Biochemist: The target is a Hedgehog/Intein (Hint) domain-containing protein from Acetobacter.

Target sequence: MNIRPGAEIRRGLFTDPYVAPDLFTLRPIVGRELRGELIHRGEPVAEIDGPEILSFHQMADYGWLFLTCGGLEEDFPIATLLSEKFSVLDGAPFPVLPPIGMPNDIWRSGDAAISARFPVMGEEFELQVSPKSTGLLRRSTQWIHIRRILA

Starting minibinder: MTEEELLNEPSIRAVRAAAREKIASLTEEEQRYLMRYVDAFLRTKGLVPSPDDVAEHAFEQVLPLLDEVVEELEARRAQ

Here is the predicted structure of the unmutated complex.
Amino acid sequence: MNIRPGAEIRRGLFTDPYVAPDLFTLRPIVGRELRGELIHRGEPVAEIDGPEILSFHQMADYGWLFLTCGGLEEDFPIATLLSEKFSVLDGAPFPVLPPIGMPNDIWRSGDAAISARFPVMGEEFELQVSPKSTGLLRRSTQWIHIRRILA
Amino acid sequence: MTEEELLNEPSIRAVRAAAREKIASLTEEEQRYLMRYVDAFLRTKGLVPSPDDVAEHAFEQVLPLLDEVVEELEARRAQ
Repeated sequence: MNIRPGAEIRRGLFTDPYVAPDLFTLRPIVGRELRGELIHRGEPVAEIDGPEILSFHQMADYGWLFLTCGGLEEDFPIATLLSEKFSVLDGAPFPVLPPIGMPNDIWRSGDAAISARFPVMGEEFELQVSPKSTGLLRRSTQWIHIRRILA
Repeated sequence: MTEEELLNEPSIRAVRAAAREKIASLTEEEQRYLMRYVDAFLRTKGLVPSPDDVAEHAFEQVLPLLDEVVEELEARRAQ
């Protein structure tokens, strides 16, 4: 699924071009090295996996998607979806095969979808946000759906 | 529920044991990486109401993925 460029949608590793790049920041939590306190307009609004933000994206009217990483480790990014009221709706790690590096491109590929490309093996993924009932008796909702794009 | 409490739940321990069994043929470095992935998956799904639901998510999504990942990594090593 391709991005439909409106006027001049810019691709980048970080935030969508029409969103202020400092709209969200992530502050490390003392004693919790892999977590961060999400700051929106100067106010703490949530705690998510971090502590480093790679990018954030508005996902249609579902809320905000955050891609984060653990800093200096060569580990996979983790996606976290927050509602517009900053409740955590879902999270998922990217299933990147080792060896990995940080993604070298992240772009919007739909109103509720982004894609990412990783440099070492050239892996590409699409992350789509939509509610799907899951689990036994359909009592759970999965919002984040990451698929690997194969050649 | 804390991550430590989650990881001690019987159903979560069963998922982690099954994951270790599936990846046992890989190198030690690959096994450490994949267990970090498994643990991240479990942690990110800990928002659901119970450890049994988290384990069911992992059973349905992560364990089959590990089969695919192992096949791919073994194919690369054979090259």

Structural biologist: All structures and binding changes here are computed predictions, not laboratory measurements.

Biochemist: Is predicted binding enhanced by R to Q at position 36 of the binder?

Structural biologist: No, diminished. In the binder's third helix, R36 forms a salt bridge with target D75 and rests against target F76. Glutamine only grazes target E74 and F76. Being shorter and neutral, it probably suits this acidic loop less well.

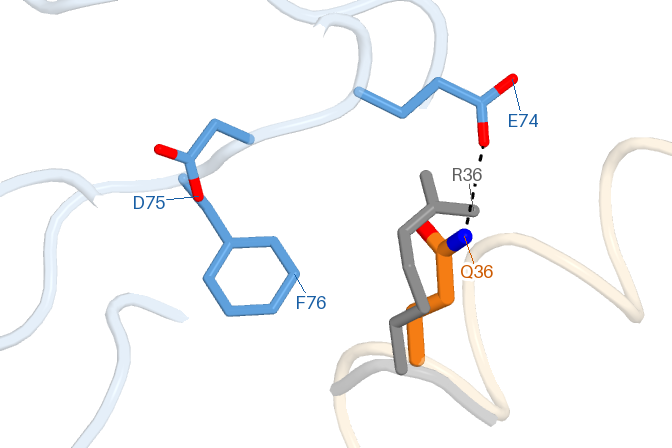
R to Q at position 36 near target E74, D75 and F76, with the old side chain gray, the new one orange and target residues blue. The close-ups each come from a single predicted structure, whose polar contacts are dashed; a bond that most other predictions lack is treated as absent in the text.

Biochemist: Assess whether Y to F at position 33, with R to H at position 76, damages binding.

Structural biologist: It does; predicted binding suffers. Binder Y33, in helix 3, lies against target F76, P98 and I100 and hydrogen-bonds to the backbone of V96. Phenylalanine still packs there but loses that bond and the I100 contact. In helix 4, binder H76 touches target M121 as arginine does, without the like charge near target R148. The missing hydroxyl is a plausible cause, though the mutations aren't separated.

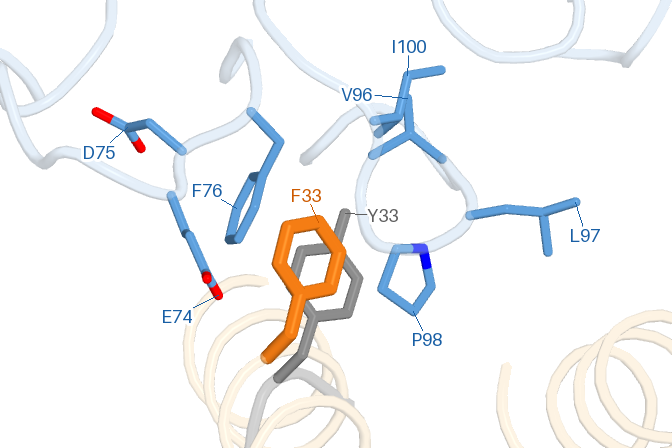
Y to F at position 33, with target residues including F76, V96, P98 and I100.

Biochemist: Is Y to F at position 37, with R to N at position 43, deleterious?

Structural biologist: Yes, the model finds it deleterious. Both sit in helix 3. Binder F37 keeps tyrosine's contacts with target F76, P93 and P95 but drops F94. Binder N43 gives up arginine's salt bridge to target D49 and finds no steady partner. That looks like the larger chemical loss, but either mutation could contribute.

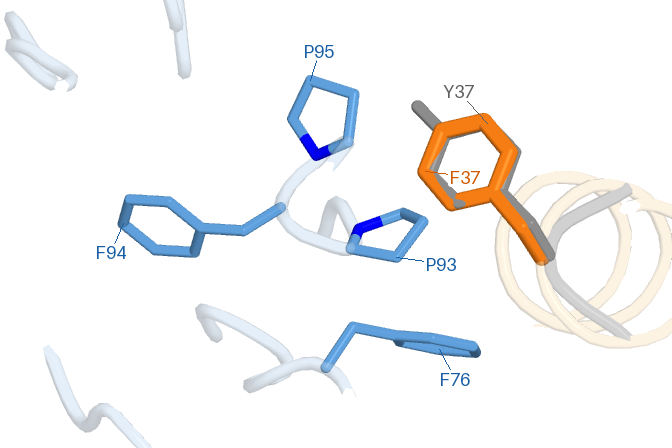
Y to F at position 37, with target F76, P93, F94 and P95.

Biochemist: Does Y to V at position 33, with T to H at position 44, enhance binding?

Structural biologist: No, predicted binding is greatly diminished. Valine removes the ring and hydroxyl of binder Y33, while histidine replaces a small helix 3 threonine that sits against target G91 and A92. The model cannot place this design reliably, so its contacts offer no explanation.

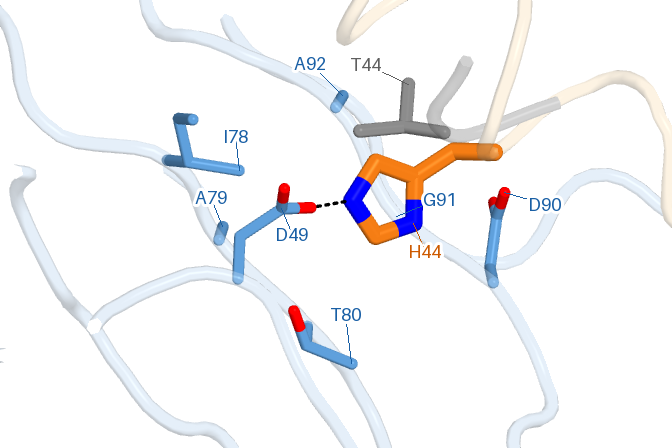
T to H at position 44, with target residues including D49, I78, G91 and A92.

Biochemist: Assess whether T to H at position 44 alone damages binding.

Structural biologist: It does; predicted binding suffers badly. Binder T44 hydrogen-bonds to the backbone of target G91. Histidine bonds to target D49 instead and touches I78, losing the backbone bond and the A92 contact. I infer that a small hydroxyl-bearing residue fits this strand better. Since this mutation suffices for a large loss, the valine's share in the previous design remains unknown.

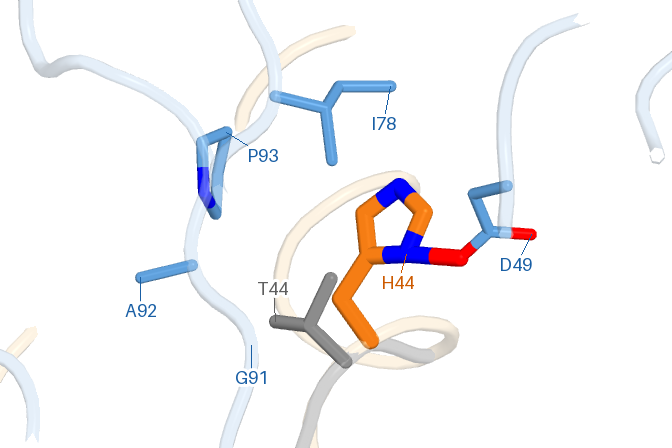
T to H at position 44, with target D49, I78, G91, A92 and P93.

Biochemist: Is G to A at position 46, with L to V at position 47, deleterious?

Structural biologist: No; it is predicted to be advantageous, and this design becomes the current lead. Binder residue 46 has no steady target contact either way, and V47 rests on target V88 just as leucine does. The contacts don't explain the gain. Alanine might steady helix 3, or valine might fit more neatly, but neither is tested alone.

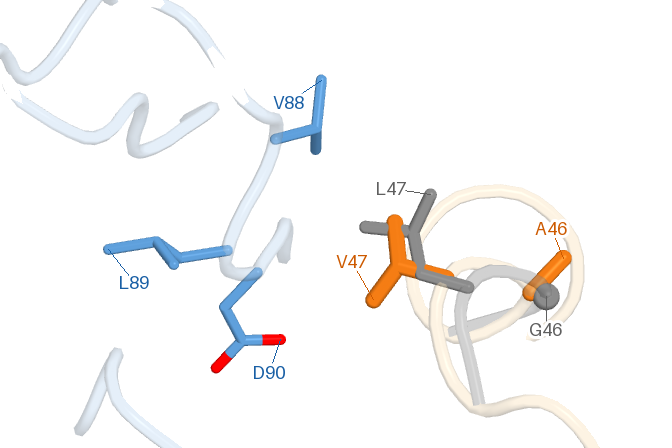
G to A at position 46 and L to V at position 47, with target V88, L89 and D90.

Biochemist: Is binding enhanced when the current lead takes E to P at position 72?

Structural biologist: No, it is sharply diminished in the prediction. Binder E72 leans on target L97 from helix 4, whereas proline makes no lasting contact. The binder shifts, and its Y33 loses target F76, I100 and the V96 backbone bond. Proline lacks the amide hydrogen a helix needs, so local distortion may spread across the interface.

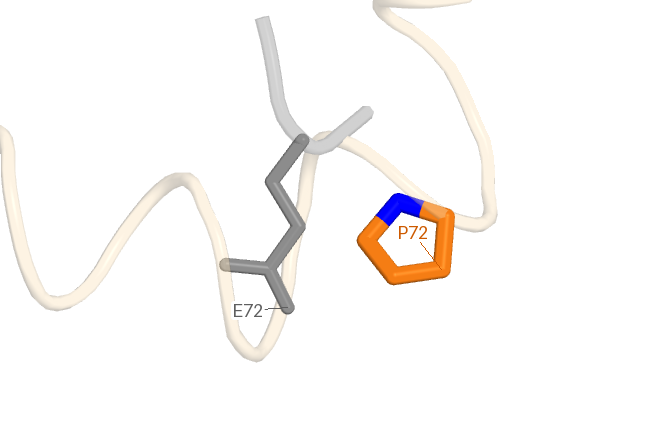
E to P at position 72, with the old binder laid onto the new pose and no target residue close enough to draw.

Biochemist: Assess whether K to N at position 45 damages binding.

Structural biologist: It does; modelled binding suffers severely. Binder K45, in helix 3, makes a salt bridge with target D90 and a hydrogen bond to the G91 backbone. Asparagine makes neither, and the binder moves, leaving it brushing target L97 and R148. Lysine's reach and charge appear to help anchor the pose.

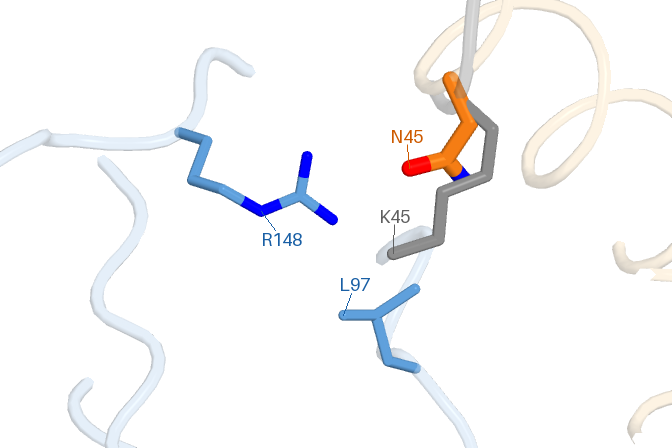
K to N at position 45, with the old binder laid onto the new pose and target L97 and R148 shown.

Biochemist: Is Y to L at position 37, with F to H at position 41, deleterious?

Structural biologist: No, it is predicted to be neutral, so the current lead stays. Binder L37 covers target F76, P93 and P95 as tyrosine does, and H41 takes over phenylalanine's contact with P93. Binder Q61 loses its hydrogen bond to target Q142 without evident net cost. This nonpolar patch seems to accept different shapes, provided it stays covered.

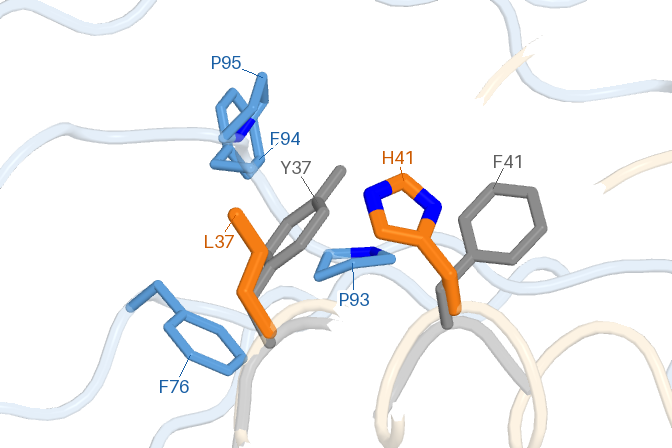
Y to L at position 37 and F to H at position 41, with target F76, P93, F94 and P95.

Biochemist: Does K to R at position 45 enhance binding?

Structural biologist: No, predicted binding is diminished. Arginine keeps the links to target D90 and G91, adds a bond to the I144 backbone and touches Q142, while binder T44 loses target A92. The contacts don't readily explain the decline. Perhaps the bulkier tip disturbs the fit; positive charge alone seems insufficient.

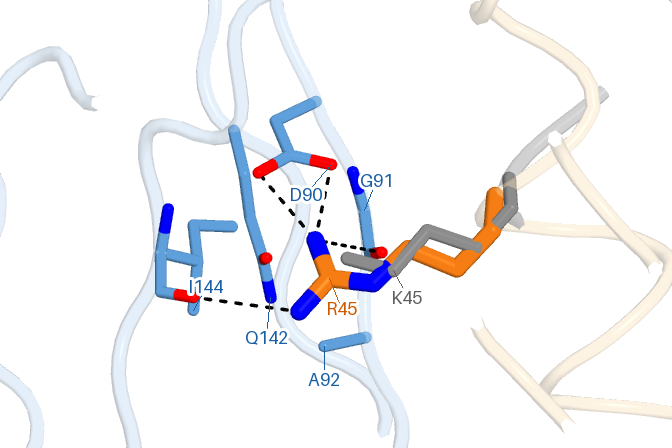
K to R at position 45, with target D90, G91, A92, Q142 and I144.

Biochemist: Assess whether L to K at position 73 damages binding.

Structural biologist: It does; the predicted loss is large. Binder L73, in helix 4, only skims target P98, and lysine has no steady contact. Yet the pose changes, separating binder V47, Q61 and E72 from target V88, Q142 and L97, respectively. A charge may be poorly tolerated beside this nonpolar loop, or leucine may support the binder's own fold.

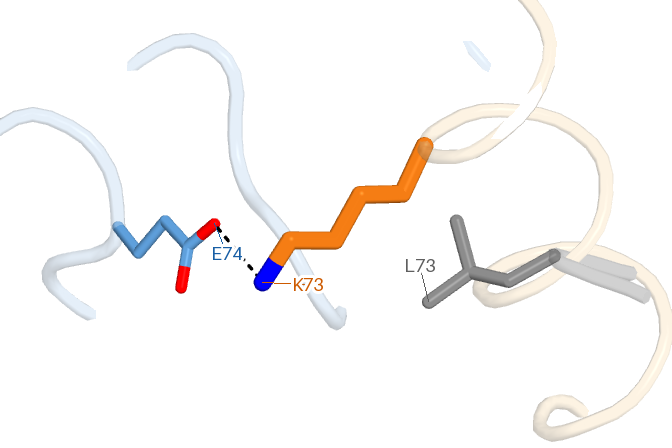
L to K at position 73, with the old binder laid onto the new pose and target E74 shown.

Biochemist: Is V to A at position 69 deleterious?

Structural biologist: No; the model finds it advantageous, and it is carried into the current lead. Both side chains touch target L97 from helix 4, so the contacts give no clear reason. Alanine favors helices more than valine does, and its smaller size may let L97 settle closer.

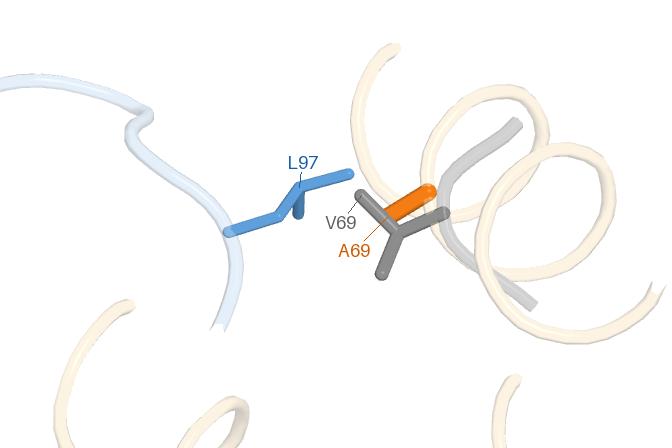
V to A at position 69, with target L97.

Biochemist: Is binding enhanced by E to Q at position 56?

Structural biologist: No, it is essentially unaltered in the prediction, and the mutation isn't kept. Binder E56, in helix 4, lies against target G135 and L136, while glutamine has no steady contact. That suggests this loop contact contributes little.

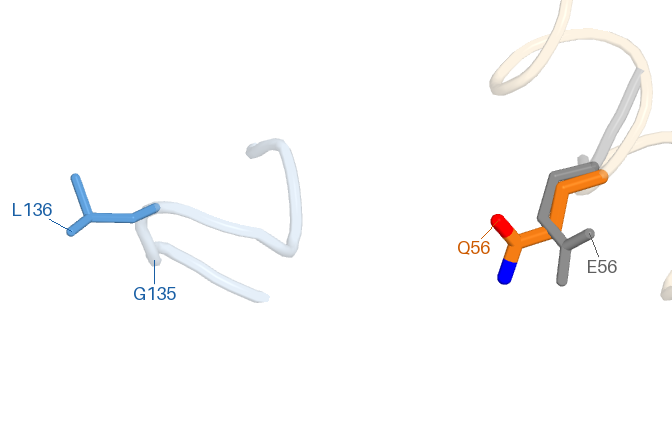
E to Q at position 56, with target G135 and L136.

Biochemist: Assess whether P to M at position 49 damages binding.

Structural biologist: It doesn't; predicted binding improves, making this the current lead. Binder P49, in the loop after helix 3, has no steady target contact. Methionine lightly touches target S140, T141 and Q142. Binder V48 gains target V88 and binder H57 gains Q142, although binder T44 loses target A92. Replacing the rigid proline may let neighboring residues settle against the target.

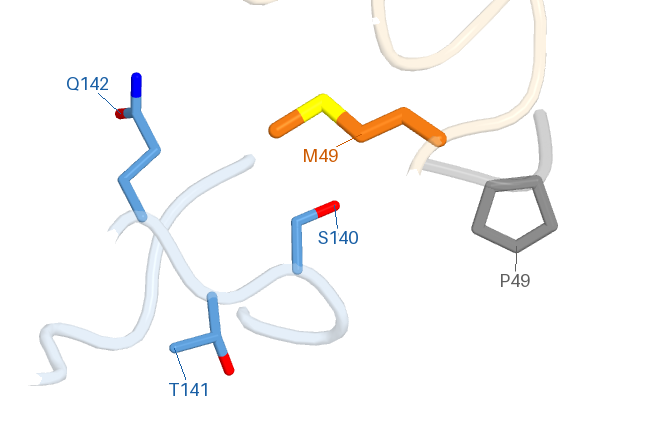
P to M at position 49, with target S140, T141 and Q142.

Biochemist: Is A to L at position 40, with E to L at position 56, deleterious?

Structural biologist: Yes, predicted to be deleterious. Binder A40, in helix 3, sits against target F76 and P93, and leucine also reaches I78. Binder L56 merely grazes target L136, losing glutamate's packing and backbone bond there. Like charges also approach, binder E29 near target E74 and binder R43 near target R35. Since glutamine is tolerated at 56, I suspect crowding at 40, but the pairing leaves that unproven.

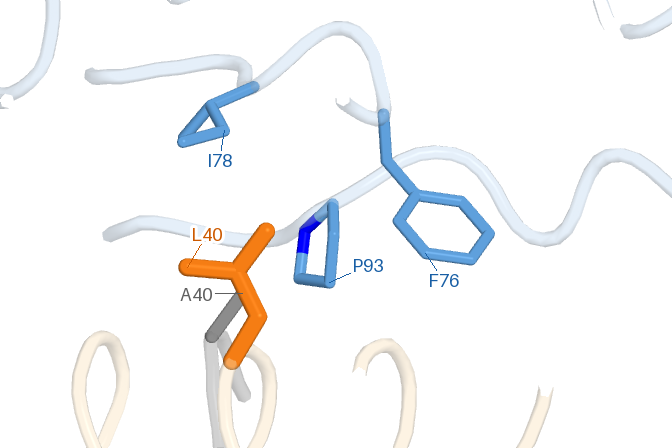
A to L at position 40, with target F76, I78 and P93.

Biochemist: Does K to H at position 45, with Q to L at position 61, enhance binding?

Structural biologist: No, predicted binding is greatly diminished. Binder H45 keeps the bond to target G91 and touches A92, but loses the D90 salt bridge. Binder L61, in helix 4, cannot make glutamine's hydrogen bond to target Q142. The other substitutions at 45 make lysine's loss the likelier cause, though both mutations may matter.

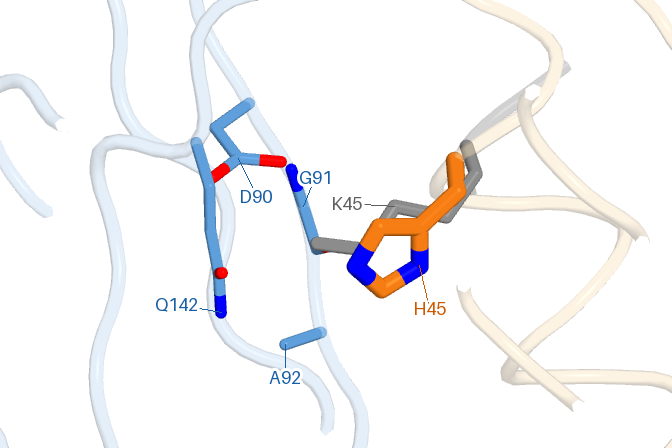
K to H at position 45, with target D90, G91, A92 and Q142.

Biochemist: Assess whether F to V at position 41 damages binding.

Structural biologist: It doesn't; predicted binding is stable, and the current lead is retained. Valine still touches target P93, so a ring seems unnecessary. Binder H57 loses target T134 and Q142, perhaps offset by binder M49 and D53 engaging target S140.

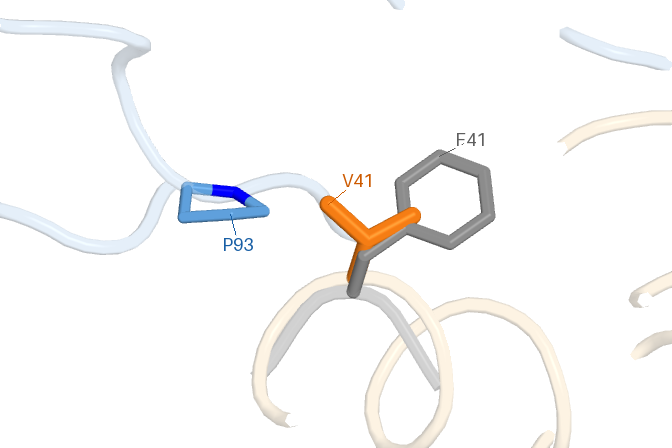
F to V at position 41, with target P93.

Biochemist: Which design is best overall?

Structural biologist: The one carrying G to A at position 46, L to V at position 47, P to M at position 49 and V to A at position 69. Its interface is confidently modelled, and it is predicted to bind far better than the starting design.

Its sequence is: MTEEELLNEPSIRAVRAAAREKIASLTEEEQRYLMRYVDAFLRTKAVVMSPDDVAEHAFEQVLPLLDEAVEELEARRAQ

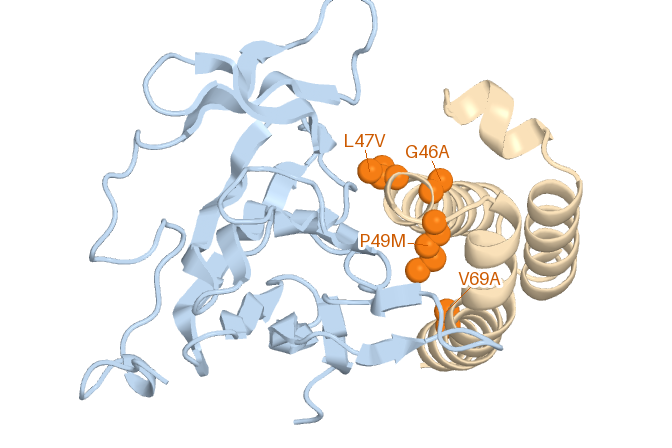
The final complex, with the target pale blue, the binder pale orange and side chains that differ from the start as orange spheres.

Biochemist: What does this target want from a binder?

Structural biologist: The predictions favor a third helix that covers target F76 and the P93 to I100 stretch, with polar anchors alongside. The clearest are binder K45 for target D90 and G91, T44 for the G91 backbone, and R36 for the acidic loop around target E74 and D75. Paired mutations also suggest keeping binder Y33 for the target's V96 backbone, R43 for target D49, and a small residue at 40.

On helix 4, they favor alanine at 69 against target L97 and leucine at 73 beside target P98. Around the end of helix 3, they favor binder A46 with V47, and methionine at 49. Binder positions 37, 41 and 56 appear more forgiving.

They argue against histidine at 44, replacing lysine at 45 even with arginine, proline at 72 and lysine at 73. The predicted gains come from changes beside the anchors, with the anchors themselves left in place.